Engineer: The target is TsaE, a tRNA threonylcarbamoyladenosine biosynthesis protein from Candidatus Kuenenbacteria.

Target sequence: MVVKNLLATQSEKETTAFGRKFAGELKGAVVFGLTGDLGTGKTQFVKGLAKGLGVKENITSPTFVLMRTYRLKGKIENFVHIDCYRISSSDELLNFGLKEYIEEGKSIIAIEWAEKIKDILCIDTVWINFWHGGRENERRLEFKNLTIFKK

Starting minibinder: QSSFSSRRFRIIIIPLKILVFWSLEQGESYEEVMSEVRELLEENFPPKEARKMFKKLKKEVKKDLKEEQ

Folding the sequences together gives this model.
């Protein structure tokens, strides 16, 4: 139900399906800033995005290596998965070429724990916050961009 | 078509379209979902901008619904 800028999913499968649906609506490069506590569905959303973009590999968070890039065929050339959980400063990602991926404009970039590098992300970032819901498998997703402009 | 309009399309319209489409696929009423989104836009933007955004969103949603038929 769309009541404000929130929606709920009732399983990991639903969160993955939402990510897959989101991928189907993308017409060009996008940066996703994913926030929320451990286990709230960020990686499940990323799995869905990757599936919708045609990534064949199994997706796991690149917590220790920071960044994984998957080549795509088409106008969008890369899917880039980043996990900032262990990062000490945003400079670490600049050394991996994050800014170049963004400027090139040919990548879908999904960043877990993105609040840690908010200082180097542009206003064009699609921010999604993830919460535990009231039920064990329920997750809530909030599109933060609406409230950012209001406040 | 300004960069301001293009930016709002990417960060406001596209997420809202996806929320609408997800709600419709879950079986919610088209009229009810679109009424809720209109109210959300009116609460967060000046009347003229909210109306423009709602019109663009409605066009995008109708385009996708027609394609599925």
């Amino acid at each position: 139900m769309v009541v404000k800028n929130l929606l709920a999913t009732q399983s990991e499968k639903e969160t993955t399906a939402f990510g897959r649906k989101f991928a189907g609506e993308l017409k060009g490069a996008v940066v996703f800033g994913l926030t929320g506590d451990l286990g709230t569905g960020k990686t499940q959303f990323v799995k869905g995005l990757a599936k919708g973009l045609g990534v064949k590999e199994n997706i796991t968070s690149p917590t220790f290596v920071l960044m994984r890039t998957y080549r795509l065929k088409g106008k969008i050339e890369n899917f880039v998965h980043i996990d900032c959980y262990r990062i000490s400063s945003s400079d670490e990602l600049l050394n991996f070429g994050l800014k170049e991926y963004i400027e090139e404009g040919k990548s879908i970039i999904a960043i877990e724990w993105a609040e840690k590098i908010k200082d180097i992300l542009c206003i064009d970032t699609v921010w999604i916050n993830f919460w535990h819901g009231g039920r064990e498998n329920e997750r809530r997703l909030e599109f933060k961009n609406l409230t950012i402009f209001k406040k | 078509q300004s960069s301001f309009s293009s930016r709002r399309f990417r960060i406001i319209i596209i997420p809202l379209k996806i929320l609408v489409f997800w709600s419709l696929e879950q079986g919610e009423s088209y009229e009810e979902v679109m009424s809720e989104v209109r109210e959300l836009l009116e609460e967060n933007f000046p009347p003229k901008e909210a109306r423009k955004m709602f019109k663009k969103l409605k066009k995008e949603v109708k385009k996708d619904l027609k394609e599925e038929q």

Analyst: Every structure here, and every gain, loss or lack of effect, is a computational estimate rather than a measurement.

Engineer: What does I18T do in the binder's first helix?

Analyst: Predicted binding is weaker, so the starting design remains the parent. The binder's Ile18 rests against Phe18, Phe22 and Glu25 on a target helix. Threonine is smaller and more polar and may cover those rings less well, but the variant has no reliable modelled pose to check that against.

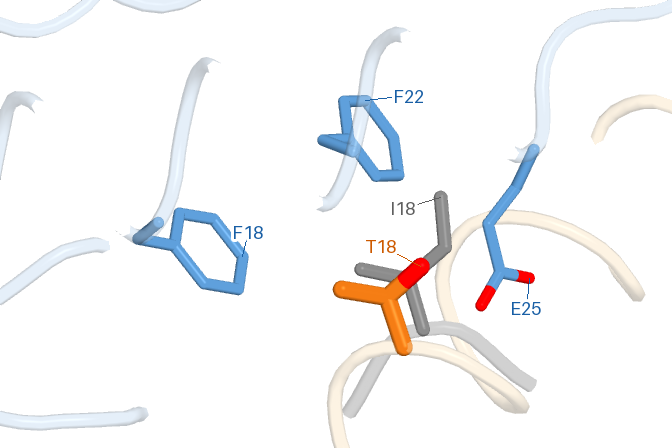
I18T near target Phe18, Phe22 and Glu25, with the old side chain gray, the new one orange and target residues blue. Throughout, dashed lines are the polar contacts of just the one model drawn; a bond that most other predictions lack is treated as absent in the text.

Engineer: And P15T, about a turn earlier?

Analyst: The modelled interaction gets much stronger, and this variant becomes the parent. Pro15 touches only the target's Phe143. Thr15 keeps that contact, reaches target Phe22 and Leu146, and hydrogen-bonds to Asn145. Its methyl group and hydroxyl plausibly suit a greasy site with a polar edge, and replacing proline restores a backbone NH to the helix. Nearby, binder Arg8 gains contact with target Ile123 and Asp124.

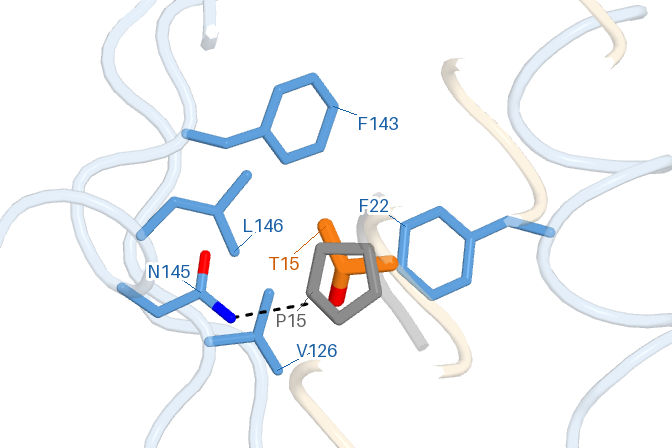
P15T with target Phe22, Val126, Phe143, Asn145 and Leu146.

Engineer: With Thr15 in place, how does I11R fare?

Analyst: It is expected to reduce affinity sharply and is dropped. The binder's Ile11 lies against Val30 on a target strand. A long, charged arginine may be hard to accommodate there in this parent, though no dependable pose emerges to show why.

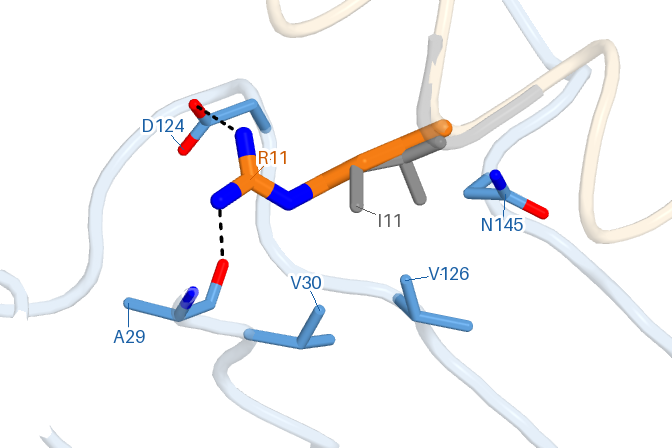
I11R with target Ala29, Val30, Asp124, Val126 and Asn145.

Engineer: What about L40F, in the second helix?

Analyst: It is inferior by the score, so leucine stays. Leu40 meets the target's Lys4, Asn5 and Leu146, and phenylalanine keeps these while adding Val3. However, the salt bridge from binder Glu43 to target Lys4 disappears, as does binder Arg8's contact with target Asp124. The bulkier ring may shift how the binder sits.

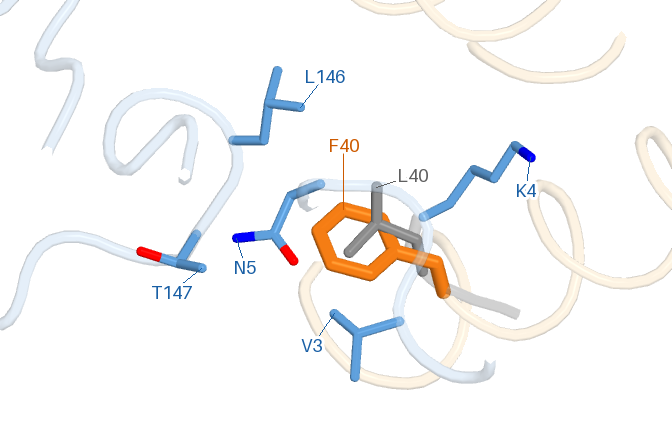
L40F with target Val3, Lys4, Asn5, Leu146 and Thr147.

Engineer: How does R8Q compare, back in the first helix?

Analyst: Predicted binding is about the same, and the parent is kept. Arg8 lies along the target's Ile123, Asp124 and Ile148, while the shorter, neutral glutamine reaches only Asp124. Arginine's charge and extra reach seem to add little here.

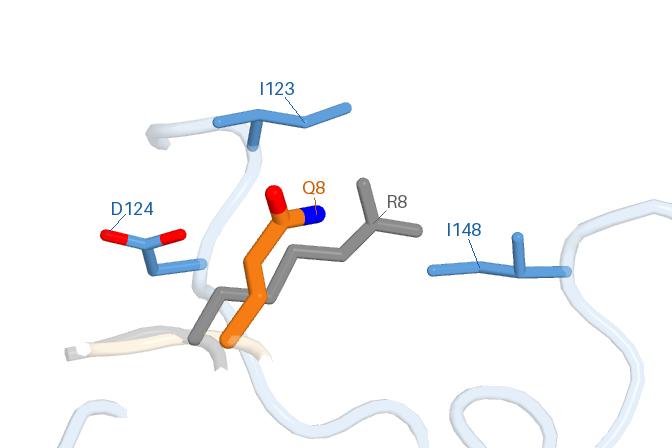
R8Q with target Ile123, Asp124 and Ile148.

Engineer: What happens with L19A?

Analyst: The modelled interaction gets much weaker, and the substitution is discarded. The binder's Leu19 sits against target Phe143, whereas alanine only grazes Val2 and Leu7. Binder Thr15 also loses its contact with target Phe22 and its hydrogen bond to Asn145. Leucine probably fills a hydrophobic space and helps seat the neighbouring turn of the helix.

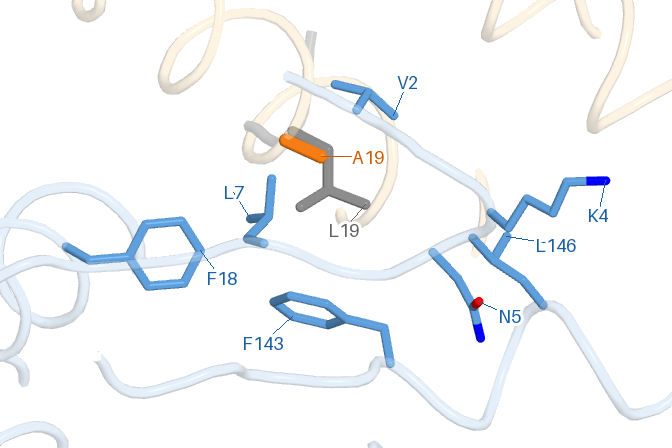
L19A with target Val2, Lys4, Asn5, Leu7, Phe18, Phe143 and Leu146.

Engineer: What is the effect of E43L, in the second helix?

Analyst: It is predicted to be harmless but no help, so it is not adopted. Glu43 forms a salt bridge with the target's Lys4, and leucine finds no lasting partner. Binder Leu40 also loses touch with that lysine, and Thr15 loses its hydrogen bond to target Asn145. Neither polar interaction seems indispensable.

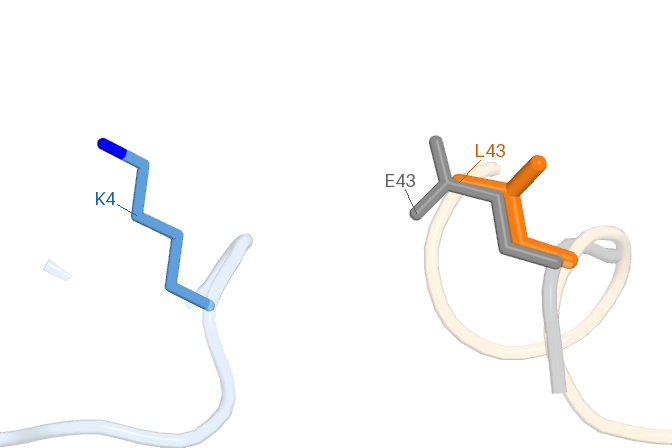
E43L with target Lys4.

Engineer: And E43R, which reverses the charge?

Analyst: Expected affinity is essentially unchanged, and Glu43 stays. Arginine gives up the bridge to target Lys4 and just brushes Val3. Acidic, hydrophobic and basic side chains all fare alike here, perhaps because water competes well for a salt bridge at the edge of an interface.

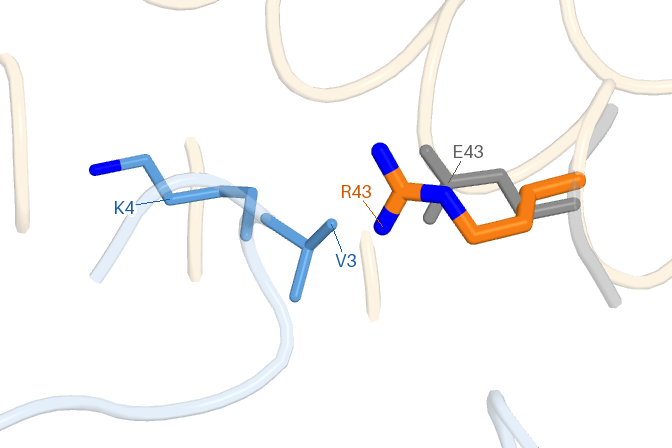
E43R with target Val3 and Lys4.

Engineer: How does W22Y do, exchanging one aromatic for another in the first helix?

Analyst: Predicted binding is weaker, so tryptophan is retained. Trp22 spreads across the target's Leu7, Glu14, Ala17, Phe18 and Lys21. Tyrosine keeps only Leu7 of these and adds a hydrogen bond to the backbone of target Ala8. That bond apparently cannot replace the broad coverage of the indole ring.

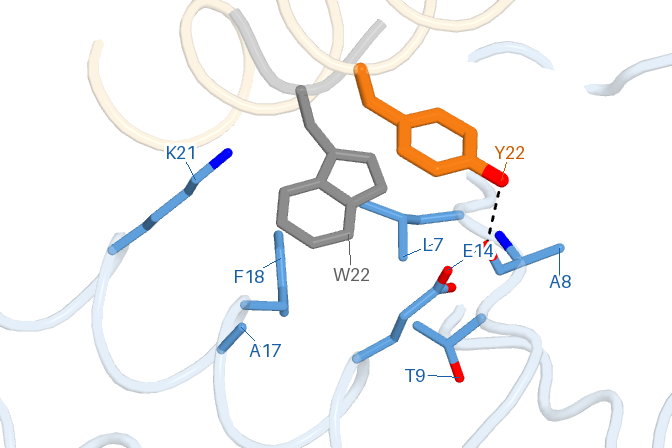
W22Y with target Leu7, Ala8, Thr9, Glu14, Ala17, Phe18 and Lys21.

Engineer: What does T15Y give?

Analyst: It is far inferior by the score, and threonine stays. Tyrosine still touches the target's Phe22, Phe143 and Leu146, and extends to Phe18 and Asn5, trading the hydrogen bond to Asn145 for one to the Asn5 backbone. Meanwhile, binder Arg7 loses its salt bridge with target Asp124, and binder Leu16 leaves target Leu146. The large ring may displace the helix, at a cost its added contacts cannot repay.

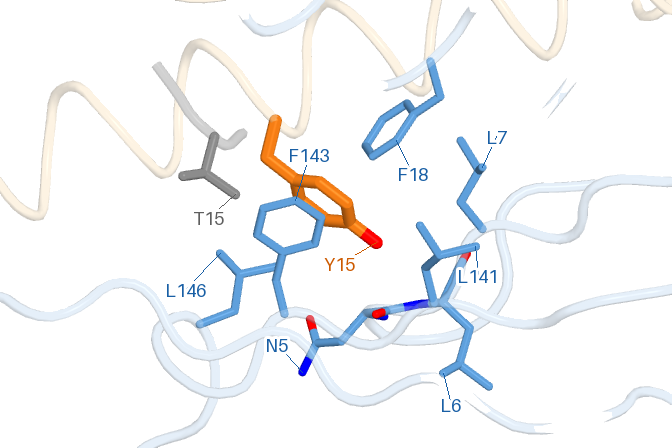
T15Y with target Asn5, Leu6, Leu7, Phe18, Leu141, Phe143 and Leu146.

Engineer: And tyrosine a turn further along, I18Y?

Analyst: That is expected to reduce affinity greatly, and it is set aside. Ile18 fits against the target's Phe18, Phe22 and Glu25, where tyrosine may simply be too large. This is only an inference, since the variant's placement on the target is uncertain.

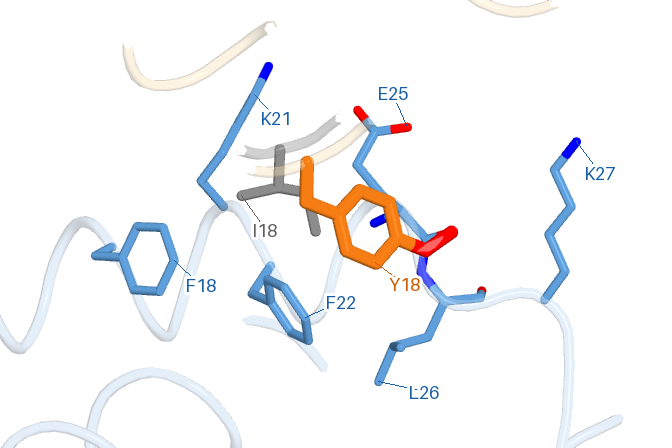
I18Y with target Phe18, Lys21, Phe22, Glu25, Leu26 and Lys27.

Engineer: What comes of F21L, also in the first helix?

Analyst: Predicted binding is stronger, making P15T/F21L the parent. The binder's Phe21 has no consistent target contact in the preceding parent, and leucine only skims target Lys21 and Glu25. Farther off, binder Asn44 gains a hydrogen bond to the backbone of target Ile148. Leucine favors helices and may fit this edge more easily, but the contacts do not clearly explain the gain.

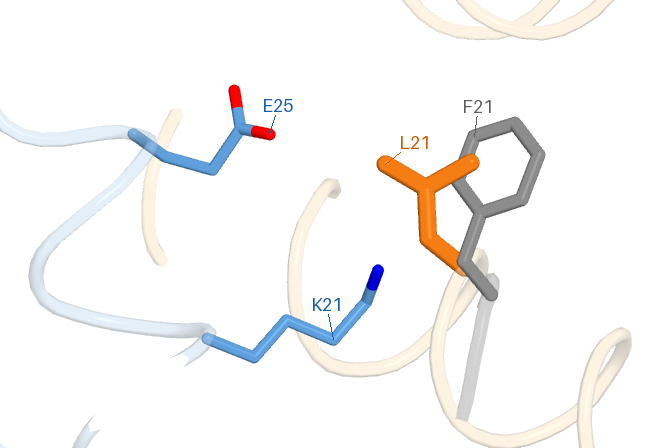
F21L with target Lys21 and Glu25.

Engineer: How does I18T behave on this parent?

Analyst: Here it is predicted to be helpful, and P15T/I18T/F21L is carried forward. Like isoleucine, Thr18 touches the target's Phe18 and Phe22, but it contacts Lys21 in place of Glu25. Binder Ile14 now meets target Glu25 and binder Pro46 meets target Phe149, while Asn44's new hydrogen bond is lost.

The same substitution is unfavorable in the starting design, so its value depends on its surroundings. Thr15 and Leu21 each lie a turn away and may let the smaller side chain settle in, though no variant shows which of them matters.

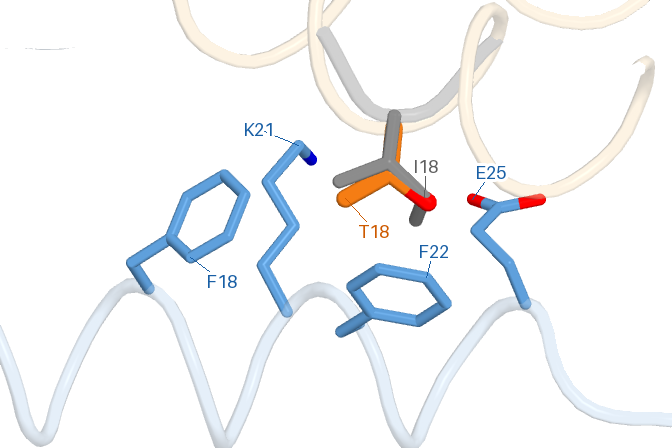
I18T with target Phe18, Lys21, Phe22 and Glu25.

Engineer: What does R8Q do in this setting?

Analyst: The modelled interaction is about as strong as before, so Arg8 remains. Glutamine keeps the contacts with target Ile123 and Asp124 but lacks arginine's hydrogen bond to the Ile148 backbone. In both parents, then, arginine appears replaceable here.

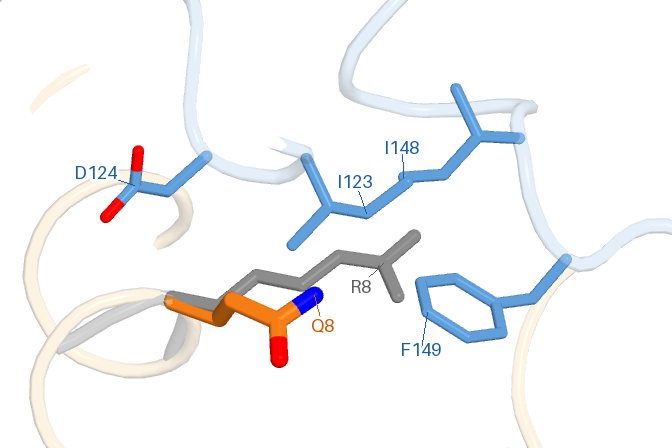
R8Q with target Ile123, Asp124, Ile148 and Phe149.

Engineer: And L19E?

Analyst: It is predicted to be very harmful and is not kept. In this parent, Leu19 nestles among the target's Val2, Leu7, Phe18 and Phe143. Glutamate retains only Phe143, and binder Thr15 loses its hydrogen bond to target Asn145. Putting a carboxylate among hydrophobic groups is probably costly. Together with the alanine variant, this suggests the site needs both bulk and nonpolar character.

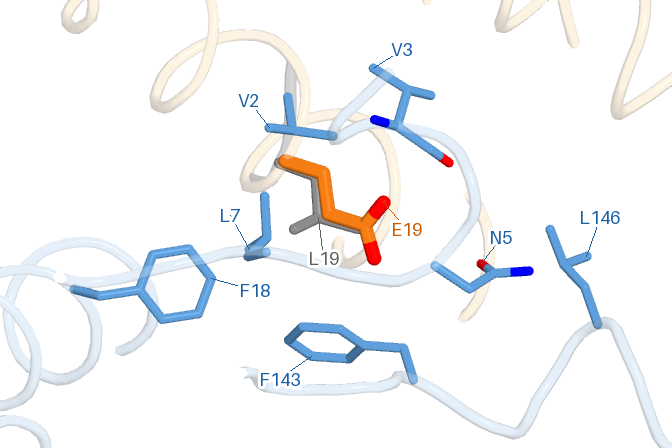
L19E with target Val2, Val3, Asn5, Leu7, Phe18, Phe143 and Leu146.

Engineer: How does I11R fare against the current parent?

Analyst: It comes out roughly level by the score, and Ile11 stays. Isoleucine here touches target Asp124. Arginine does too, while also reaching Val30 and Val126 and hydrogen-bonding to the Ala29 backbone. Binder Arg8 loses target Asp124 and binder Leu19 loses target Leu7, which may offset those additions. The large penalty predicted earlier is gone, so tolerance at this position also seems to depend on the rest of the binder.

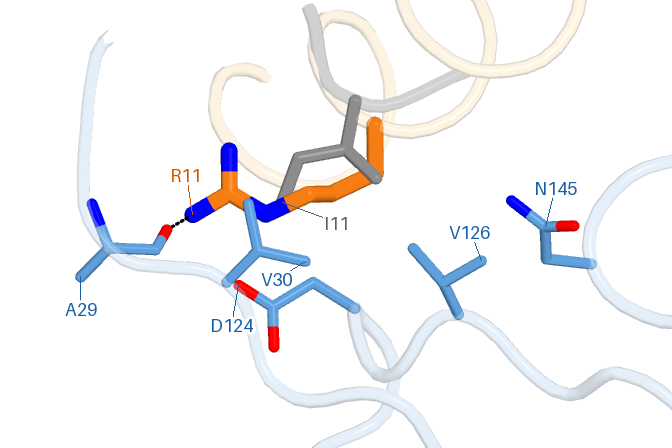
I11R with target Ala29, Val30, Asp124, Val126 and Asn145.

Engineer: What about its neighbour, R10Q?

Analyst: Predicted binding hardly moves, and the parent stands. Arg10 forms a salt bridge with target Asp124 in the starting design, but in this parent neither it nor glutamine holds a target contact. There is presumably little to lose by removing the charge.

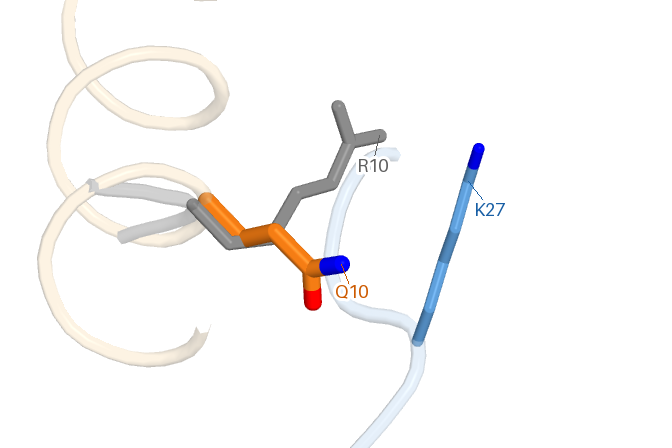
R10Q with target Lys27.

Engineer: And S3G, in the binder's N-terminal loop?

Analyst: It is expected to leave affinity much as it is, so serine is kept. Neither serine nor glycine engages the target consistently, and glycine's extra flexibility seems to matter little there.

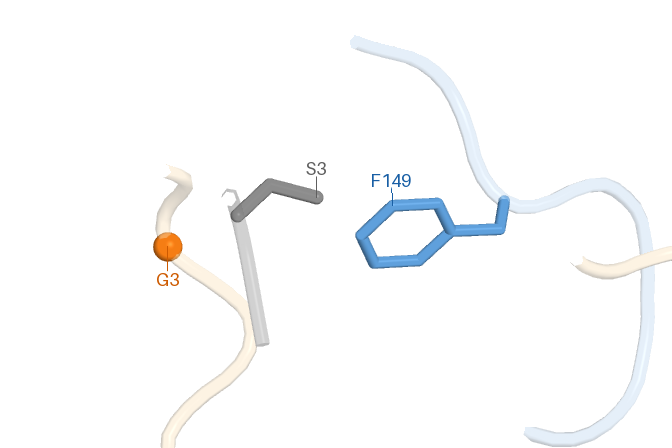
S3G with target Phe149.

Engineer: Which design is best overall?

Analyst: It is P15T/I18T/F21L, with far stronger predicted binding than the starting design and a confidently modelled interface.

Final sequence: QSSFSSRRFRIIIITLKTLVLWSLEQGESYEEVMSEVRELLEENFPPKEARKMFKKLKKEVKKDLKEEQ

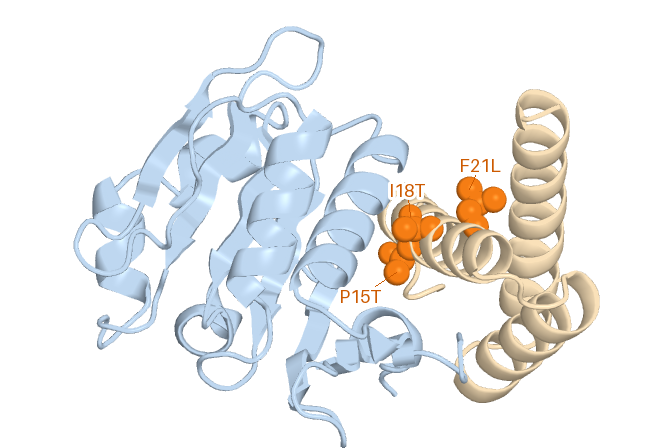
The whole final complex, with the target pale blue, the binder pale orange and the side chains that differ from the start shown as orange spheres.

Engineer: So what does this target want from a binder?

Analyst: The predictions favor a helix laid across the hydrophobic surface formed by the target's Leu7, Phe18, Phe22, Phe143 and Leu146, with binder positions 15, 18, 19 and 22 carrying the interface. Position 15 does best with threonine, compact and able to hydrogen-bond to target Asn145. Position 19 needs a substantial nonpolar side chain such as leucine, and position 22 prefers tryptophan's broad ring. Position 18 suits a compact, branched residue, with threonine ahead of isoleucine in the design that already has Thr15 and Leu21. At the margins, leucine is favored over phenylalanine at both 21 and 40.

Binder positions 3, 8, 10 and 43 tolerate the substitutions tried, and the charges at 8, 10 and 43 individually add little to predicted binding. Isoleucine is the safer choice at 11, where arginine is tolerated in only one setting. The predictions argue against proline at 15, tyrosine at 15, 18 or 22, and a tiny or acidic residue at 19. They favor a good fit to the hydrophobic surface over bulkier side chains that merely touch more of the target.